# Mutating a minibinder against ribosomal protein bL21

The target is the bacterial large ribosomal subunit protein bL21.

Target sequence: MFAIIETGGKQIKVEEGQEIFVEKLDVNEGDTFTFDKVLFVGGDSVKVGAPTVEGATVTATVNKQGRGKKITVFTYKRRKNSKRKKGHRQPYTKLTIDKINA

Starting binder sequence: DEEEIRELIAKIYKLLRELARVGGDRSMIKQIRQEVKKNSSRAYLENIYKVLKILLEDMKEANQ

Predicted complex (target, then binder):
Amino acid sequence: MFAIIETGGKQIKVEEGQEIFVEKLDVNEGDTFTFDKVLFVGGDSVKVGAPTVEGATVTATVNKQGRGKKITVFTYKRRKNSKRKKGHRQPYTKLTIDKINA
Amino acid sequence: DEEEIRELIAKIYKLLRELARVGGDRSMIKQIRQEVKKNSSRAYLENIYKVLKILLEDMKEANQ
Repeated sequence: MFAIIETGGKQIKVEEGQEIFVEKLDVNEGDTFTFDKVLFVGGDSVKVGAPTVEGATVTATVNKQGRGKKITVFTYKRRKNSKRKKGHRQPYTKLTIDKINA
Repeated sequence: DEEEIRELIAKIYKLLRELARVGGDRSMIKQIRQEVKKNSSRAYLENIYKVLKILLEDMKEANQ
């Protein structure tokens, strides 16, 4: 069984036990978080949202708040080392999917 | 308005055929076809279209 959720303006396919990375959420590490925008549930029976599946949720445990997604960019300008002024990386929240409630 | 819905349904059936071709779950594909036949609401069909694009992309990555 899997679900497709919407968070941070993006759609993500998730399964129970999966680790996912999403746009930063205002949560603490160790918290339980509930995704309530479920667009689709796949498995033995299919549920399709219009636009969301009513009553469907996905619960997850917050593993980590972090930064780390880099975009590889080819540029003609090379800057010297220690570019802390450009060290800002996209914040993310890492979660483990606990249960798909459909 | 009716032309747009017909085009959307045609795009959906095309994605379902492609999903089947790349090894998508046949039982799920059949159920989605039934949902398209039962409900021609624009919001419902647009959601199905979006979902199928995600599933197809997921299958293509898994096949690499």

Every structure and change in binding described here is a computational prediction, not a measurement.

## The binding face of helices 2 and 3

What does M28->W/Q31->W/N47->I/D58->W do to the starting binder?

Result: Predicted binding is far weaker. The original Q31 and N47 hydrogen-bond to the target backbone, M28 touches target F2, F40 and V46, and D58 forms a salt bridge with target K13. The candidate cannot be placed reliably, so no single mutation can be blamed.

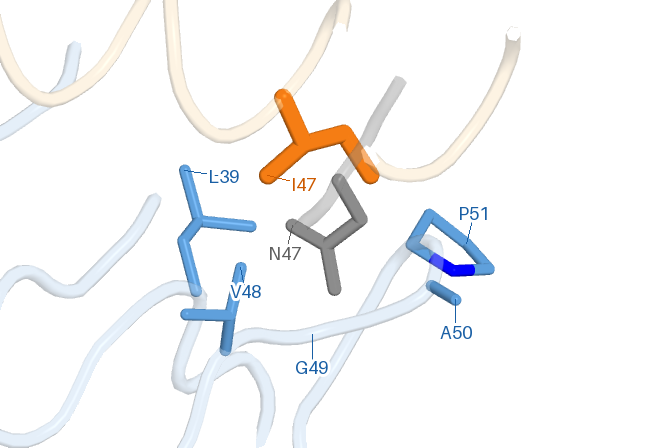
N47->I near target L39 and V48 to P51, with the old side chain gray, the new one orange and target residues blue. Dashes in these pictures mark polar contacts in a single prediction; the discussion ignores those that don't recur across predictions.

How does E35->R/V51->P/L55->A/D58->G fare?

Result: It is a large predicted loss, with no dependable binding geometry. In the starting binder, V51 and L55 both cover target I4 and F40. Proline and glycine may weaken helix 3, while alanine offers less nonpolar surface than leucine.

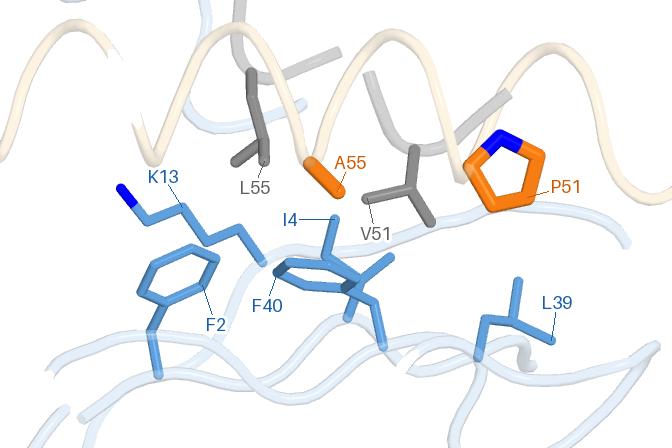
L55->A and V51->P beside target F2, I4, K13, L39 and F40.

What happens with Y44->D/L55->F in helix 3?

Result: The pair is expected to hurt. Aspartate gives up the tyrosine's contacts with the target loop at V48, G49 and A50. The binder shifts, and its F55 meets target I4, Q11 and L39, leaving F2, K13 and F40. Either mutation could be responsible.

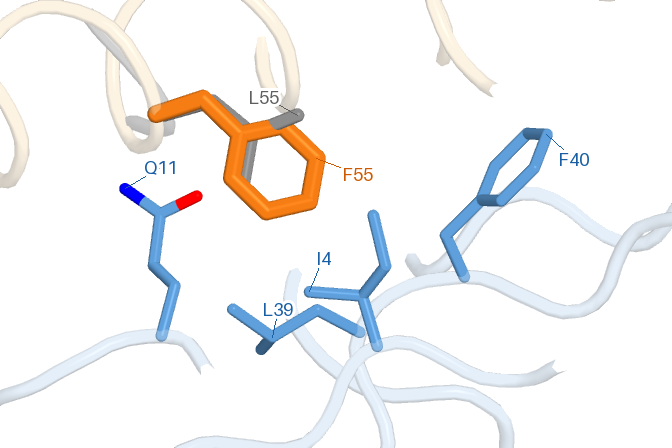
L55->F near target I4, Q11, L39 and F40, with the old binder laid onto the new pose.

And with Y44->T/V51->Y?

Result: This candidate is inferior to the start by the score. Threonine only grazes the target loop. The larger Y51 adds target L39 to its contacts, but binder N47 loses its hydrogen bonds to target L39 and P51, perhaps through crowding.

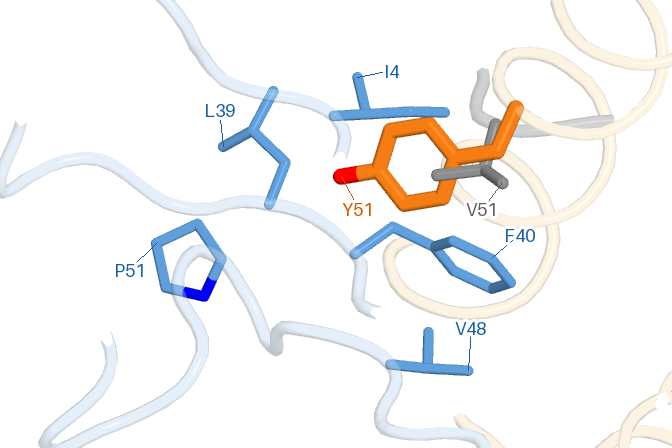
V51->Y among target I4, L39, F40, V48 and P51.

What is the effect of I54->V in helix 3?

Result: It is predicted to stabilize the complex and becomes the best design so far. Valine still touches target I4 and Q11, while binder K50 trades target Q11 for a salt bridge with E6, and binder E35 settles against target V48. The benefit may come from these neighboring adjustments.

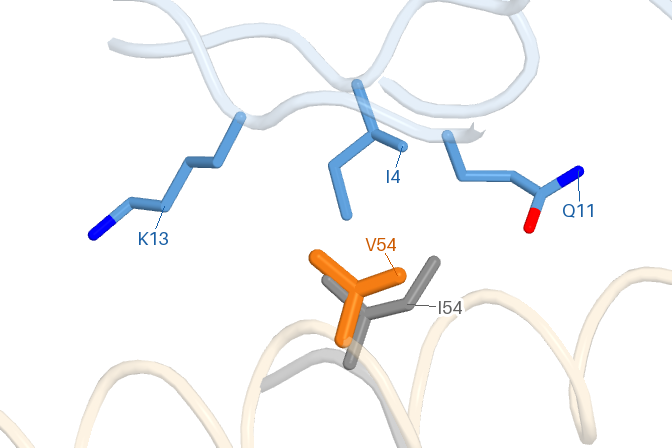
I54->V beside target I4, Q11 and K13.

What follows from adding I32->W in helix 2?

Result: A large loss is predicted. Tryptophan keeps the contact with target F40, but binder M28 leaves target F2 and binder Q31 loses its hydrogen bond to target D44. The bulky ring probably displaces helix 2.

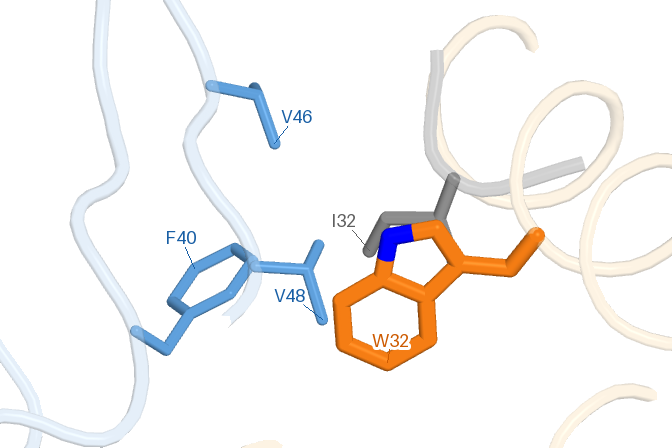
I32->W near target F40, V46 and V48.

## Around the target's V48 to P51 loop

How does binder mutation Y44->V compare with the best design so far?

Result: Predicted binding is about the same, and the mutation is not kept. Valine touches target A50 without reaching V48 or G49, so a ring appears dispensable here.

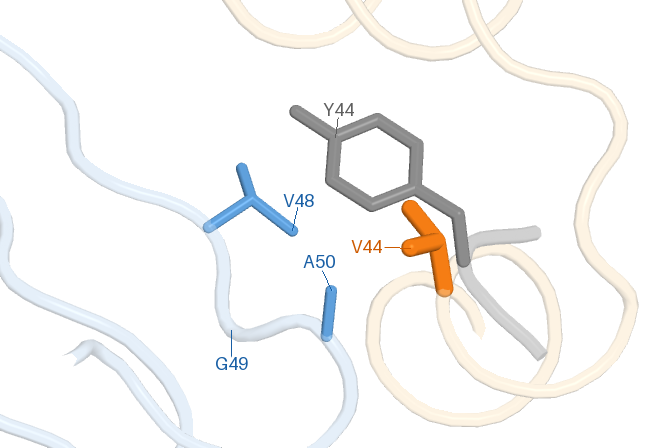
Y44->V beside target V48, G49 and A50.

What about Y44->F?

Result: Superior by the score, it joins I54->V in the best design so far. The ring stays against target V48 and A50, while binder I48 and V51 pick up target F40 and L39, respectively. This nonpolar patch may prefer a ring without a hydroxyl; with valine, losing both could cancel out.

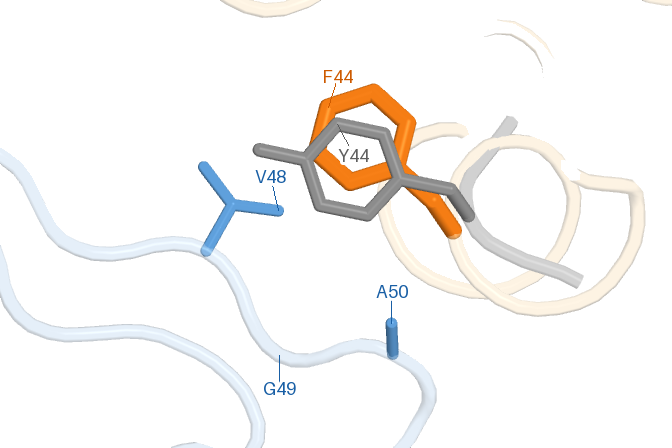
Y44->F beside target V48, G49 and A50.

What does I32->Y/N47->L bring?

Result: It is predicted to destabilize the complex greatly. The binder shifts, with Y32 reaching target V48 as well as F40. Leucine touches target Q11, L39 and P51 but cannot make asparagine's hydrogen bonds. Bulk at binder position 32 is a suspect, given I32->W, though the effects are not separated.

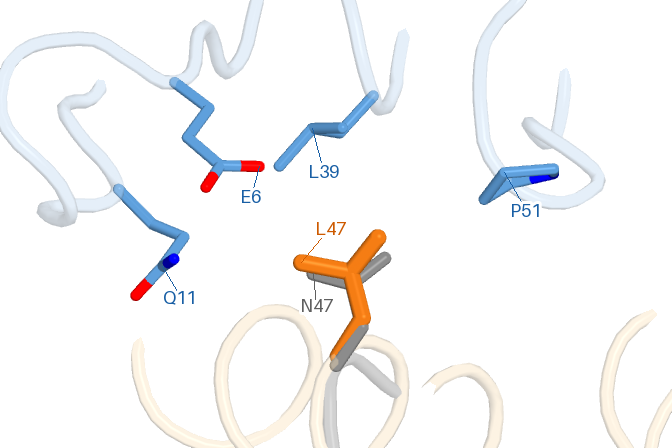
N47->L near target E6, Q11, L39 and P51, with the old binder laid onto the new pose.

How does E35->K/N47->V fare?

Result: Predicted binding is stronger, and both mutations carry forward. Valine replaces hydrogen bonds to the backbone of target L39, G49 and P51 with packing against the same residues, which may be cheaper than burying a polar amide. Binder position 35 moves from target V48 to V46 and could also contribute.

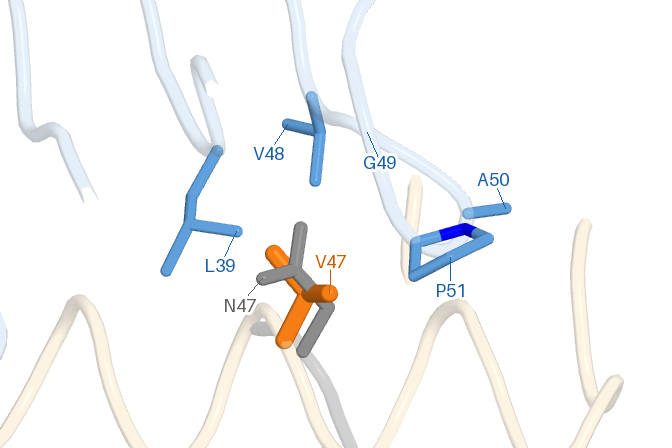
N47->V beside target L39 and V48 to P51.

What happens with V47->N/E61->A?

Result: This is a predicted loss, even though asparagine regains its hydrogen bonds. Packing against target L39 disappears at this position, and binder A43 leaves target A50. Binder position 61 makes no lasting contact in either form, which suggests that valine itself is preferred at 47.

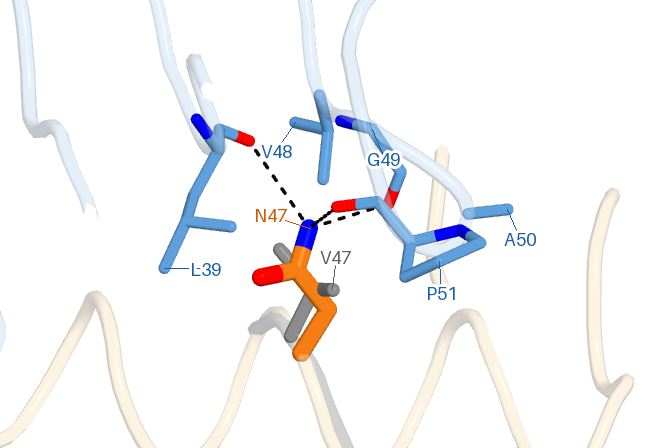
V47->N beside target L39 and V48 to P51.

What comes of M28->L/I32->L/F44->Y/V47->Y?

Result: The candidate is far inferior by the score. The leucines keep their predecessors' partners, and Y47 spreads across the loop, hydrogen-bonding to target L39 and P51. However, binder K50 loses its salt bridge and binder V51 leaves target I4. Bulk at 47 may lift helix 3, although the candidate also undoes Y44->F.

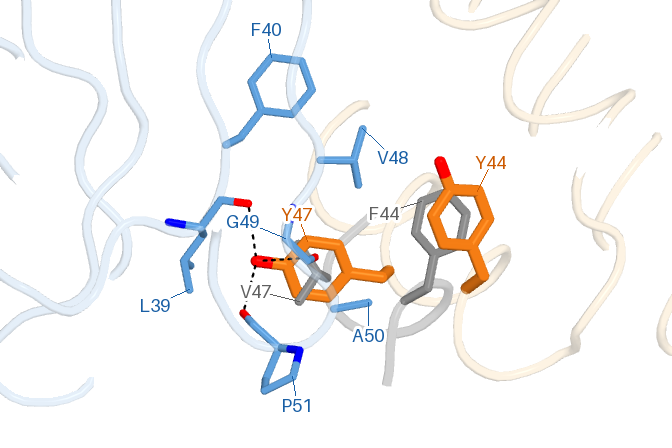
V47->Y and F44->Y near target L39, F40 and V48 to P51.

## Along the borders of the interface

What does Q31->T/I48->V do?

Result: Little changes by the score, and neither mutation is kept. Threonine stays against target V46 without glutamine's hydrogen bonds to the D44 and V46 backbone, suggesting that these are dispensable. The binder's new valine only brushes target V48.

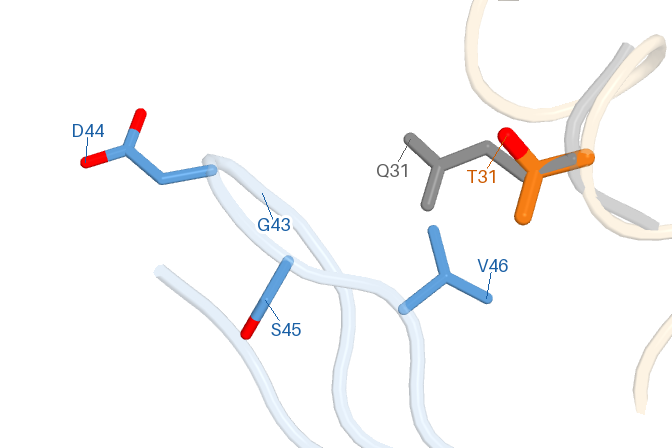
Q31->T beside target G43, D44, S45 and V46.

What about V22->I/S27->R/I48->T/M59->Q, spread over all three helices?

Result: The set is expected to help and becomes the best design so far. Binder R27 and T48 only skim target D44 and V48, respectively, while I22 and Q59 make no lasting contact. Elsewhere, binder V51 gains target L39 and binder L55 gains target F40. The benefit may be indirect, and no single mutation can be credited.

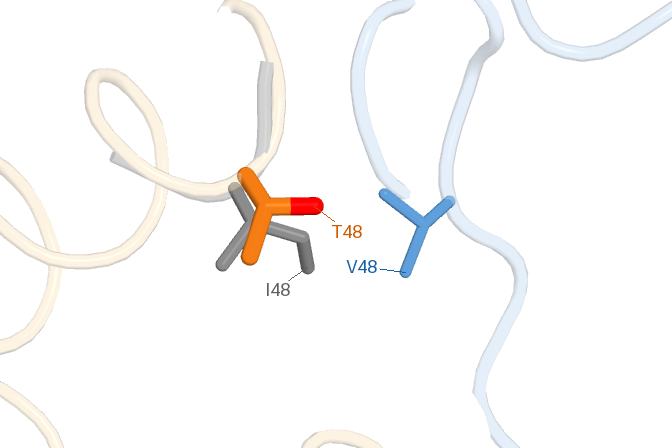
Binder I48->T beside target V48.

How does D58->H, late in helix 3, compare?

Result: It is predicted to be neutral, so D58 stays. Histidine rests against target K13 without the salt bridge, suggesting that this charge pair adds little.

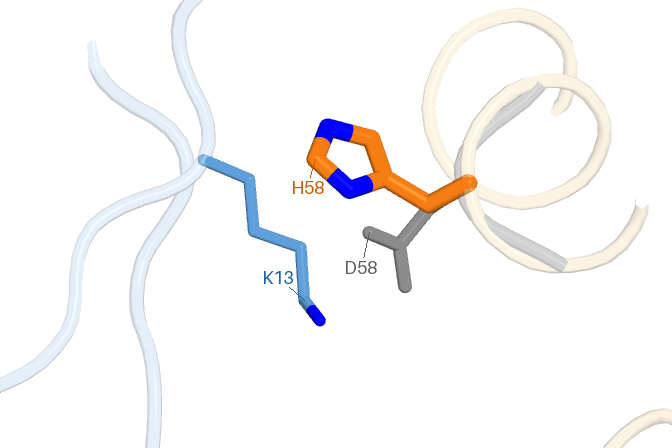
D58->H beside target K13.

What is the effect of V54->T?

Result: Predicted binding holds level, and V54 remains. Threonine has nearly the shape of valine and keeps the contact with target I4, which may be why its hydroxyl is tolerated.

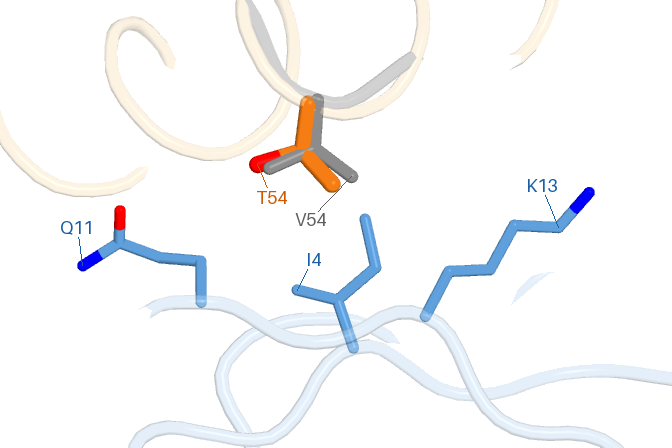
V54->T near target I4, Q11 and K13.

And R27->N/T48->V?

Result: Neither gain nor loss is predicted, so the pair is set aside. Binder N27 adds a hydrogen bond to the target D44 backbone, the new valine hardly reaches target V48, and binder V51 leaves target L39. These changes may be minor or may offset each other.

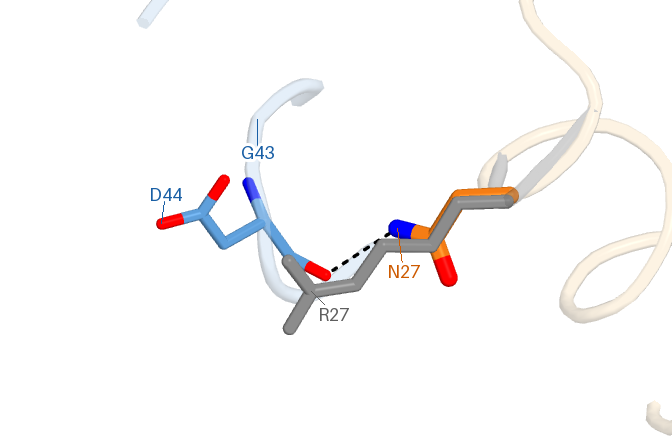
R27->N beside target G43 and D44.

What does V47->H do on its own?

Result: It is expected to hurt greatly. Histidine both packs against and hydrogen-bonds to target L39, G49 and P51, yet binder A43 loses target A50 and binder V51 loses target I4. The same losses accompany Y47, suggesting that a ring here pries helix 3 away.

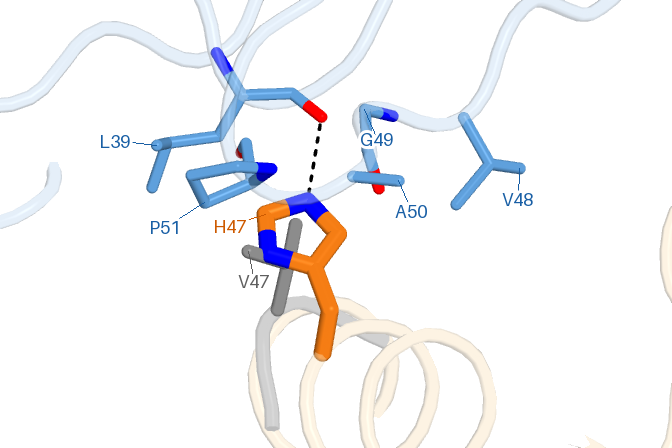
V47->H beside target L39 and V48 to P51.

## The whole interface

The best design overall carries V22->I/S27->R/E35->K/Y44->F/N47->V/I48->T/I54->V/M59->Q, and its predicted binding is far stronger than that of the start.

Final binder sequence: DEEEIRELIAKIYKLLRELARIGGDRRMIKQIRQKVKKNSSRAFLEVTYKVLKVLLEDQKEANQ

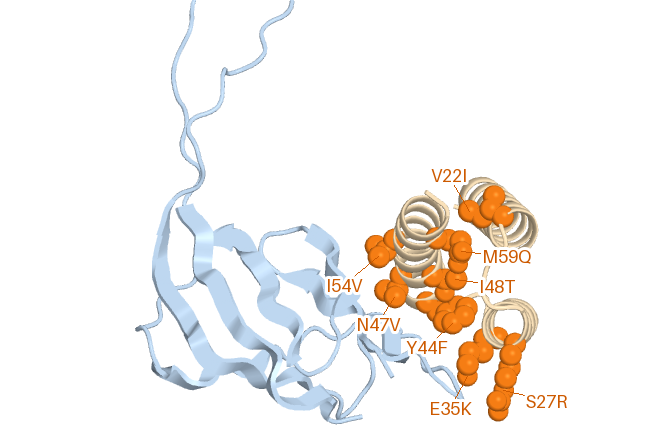
The final complex, with the target pale blue, the binder pale orange and side chains that differ from the start as orange spheres.

The predictions favor a nonpolar binder face of moderately sized side chains, with M28, I32, V51, V54 and L55 covering the target's strand residues F2, I4, L39 and F40. Against the target's V48 to P51 loop, they favor phenylalanine at binder position 44 and a compact valine at 47, even over side chains that form hydrogen bonds. Position 54 suits a small branched residue, either valine or threonine.

Binder K50 and D58 pair with target E6 and K13, respectively, though the D58 salt bridge appears replaceable, as do the hydrogen bonds of binder Q31. The predictions disfavor rings at binder positions 32 and 47, where they come with lost contacts elsewhere. With less certainty, since these mutations come only in combinations, they also argue against short polar residues at 44, aromatics at 51 or 55, and proline or glycine within helix 3.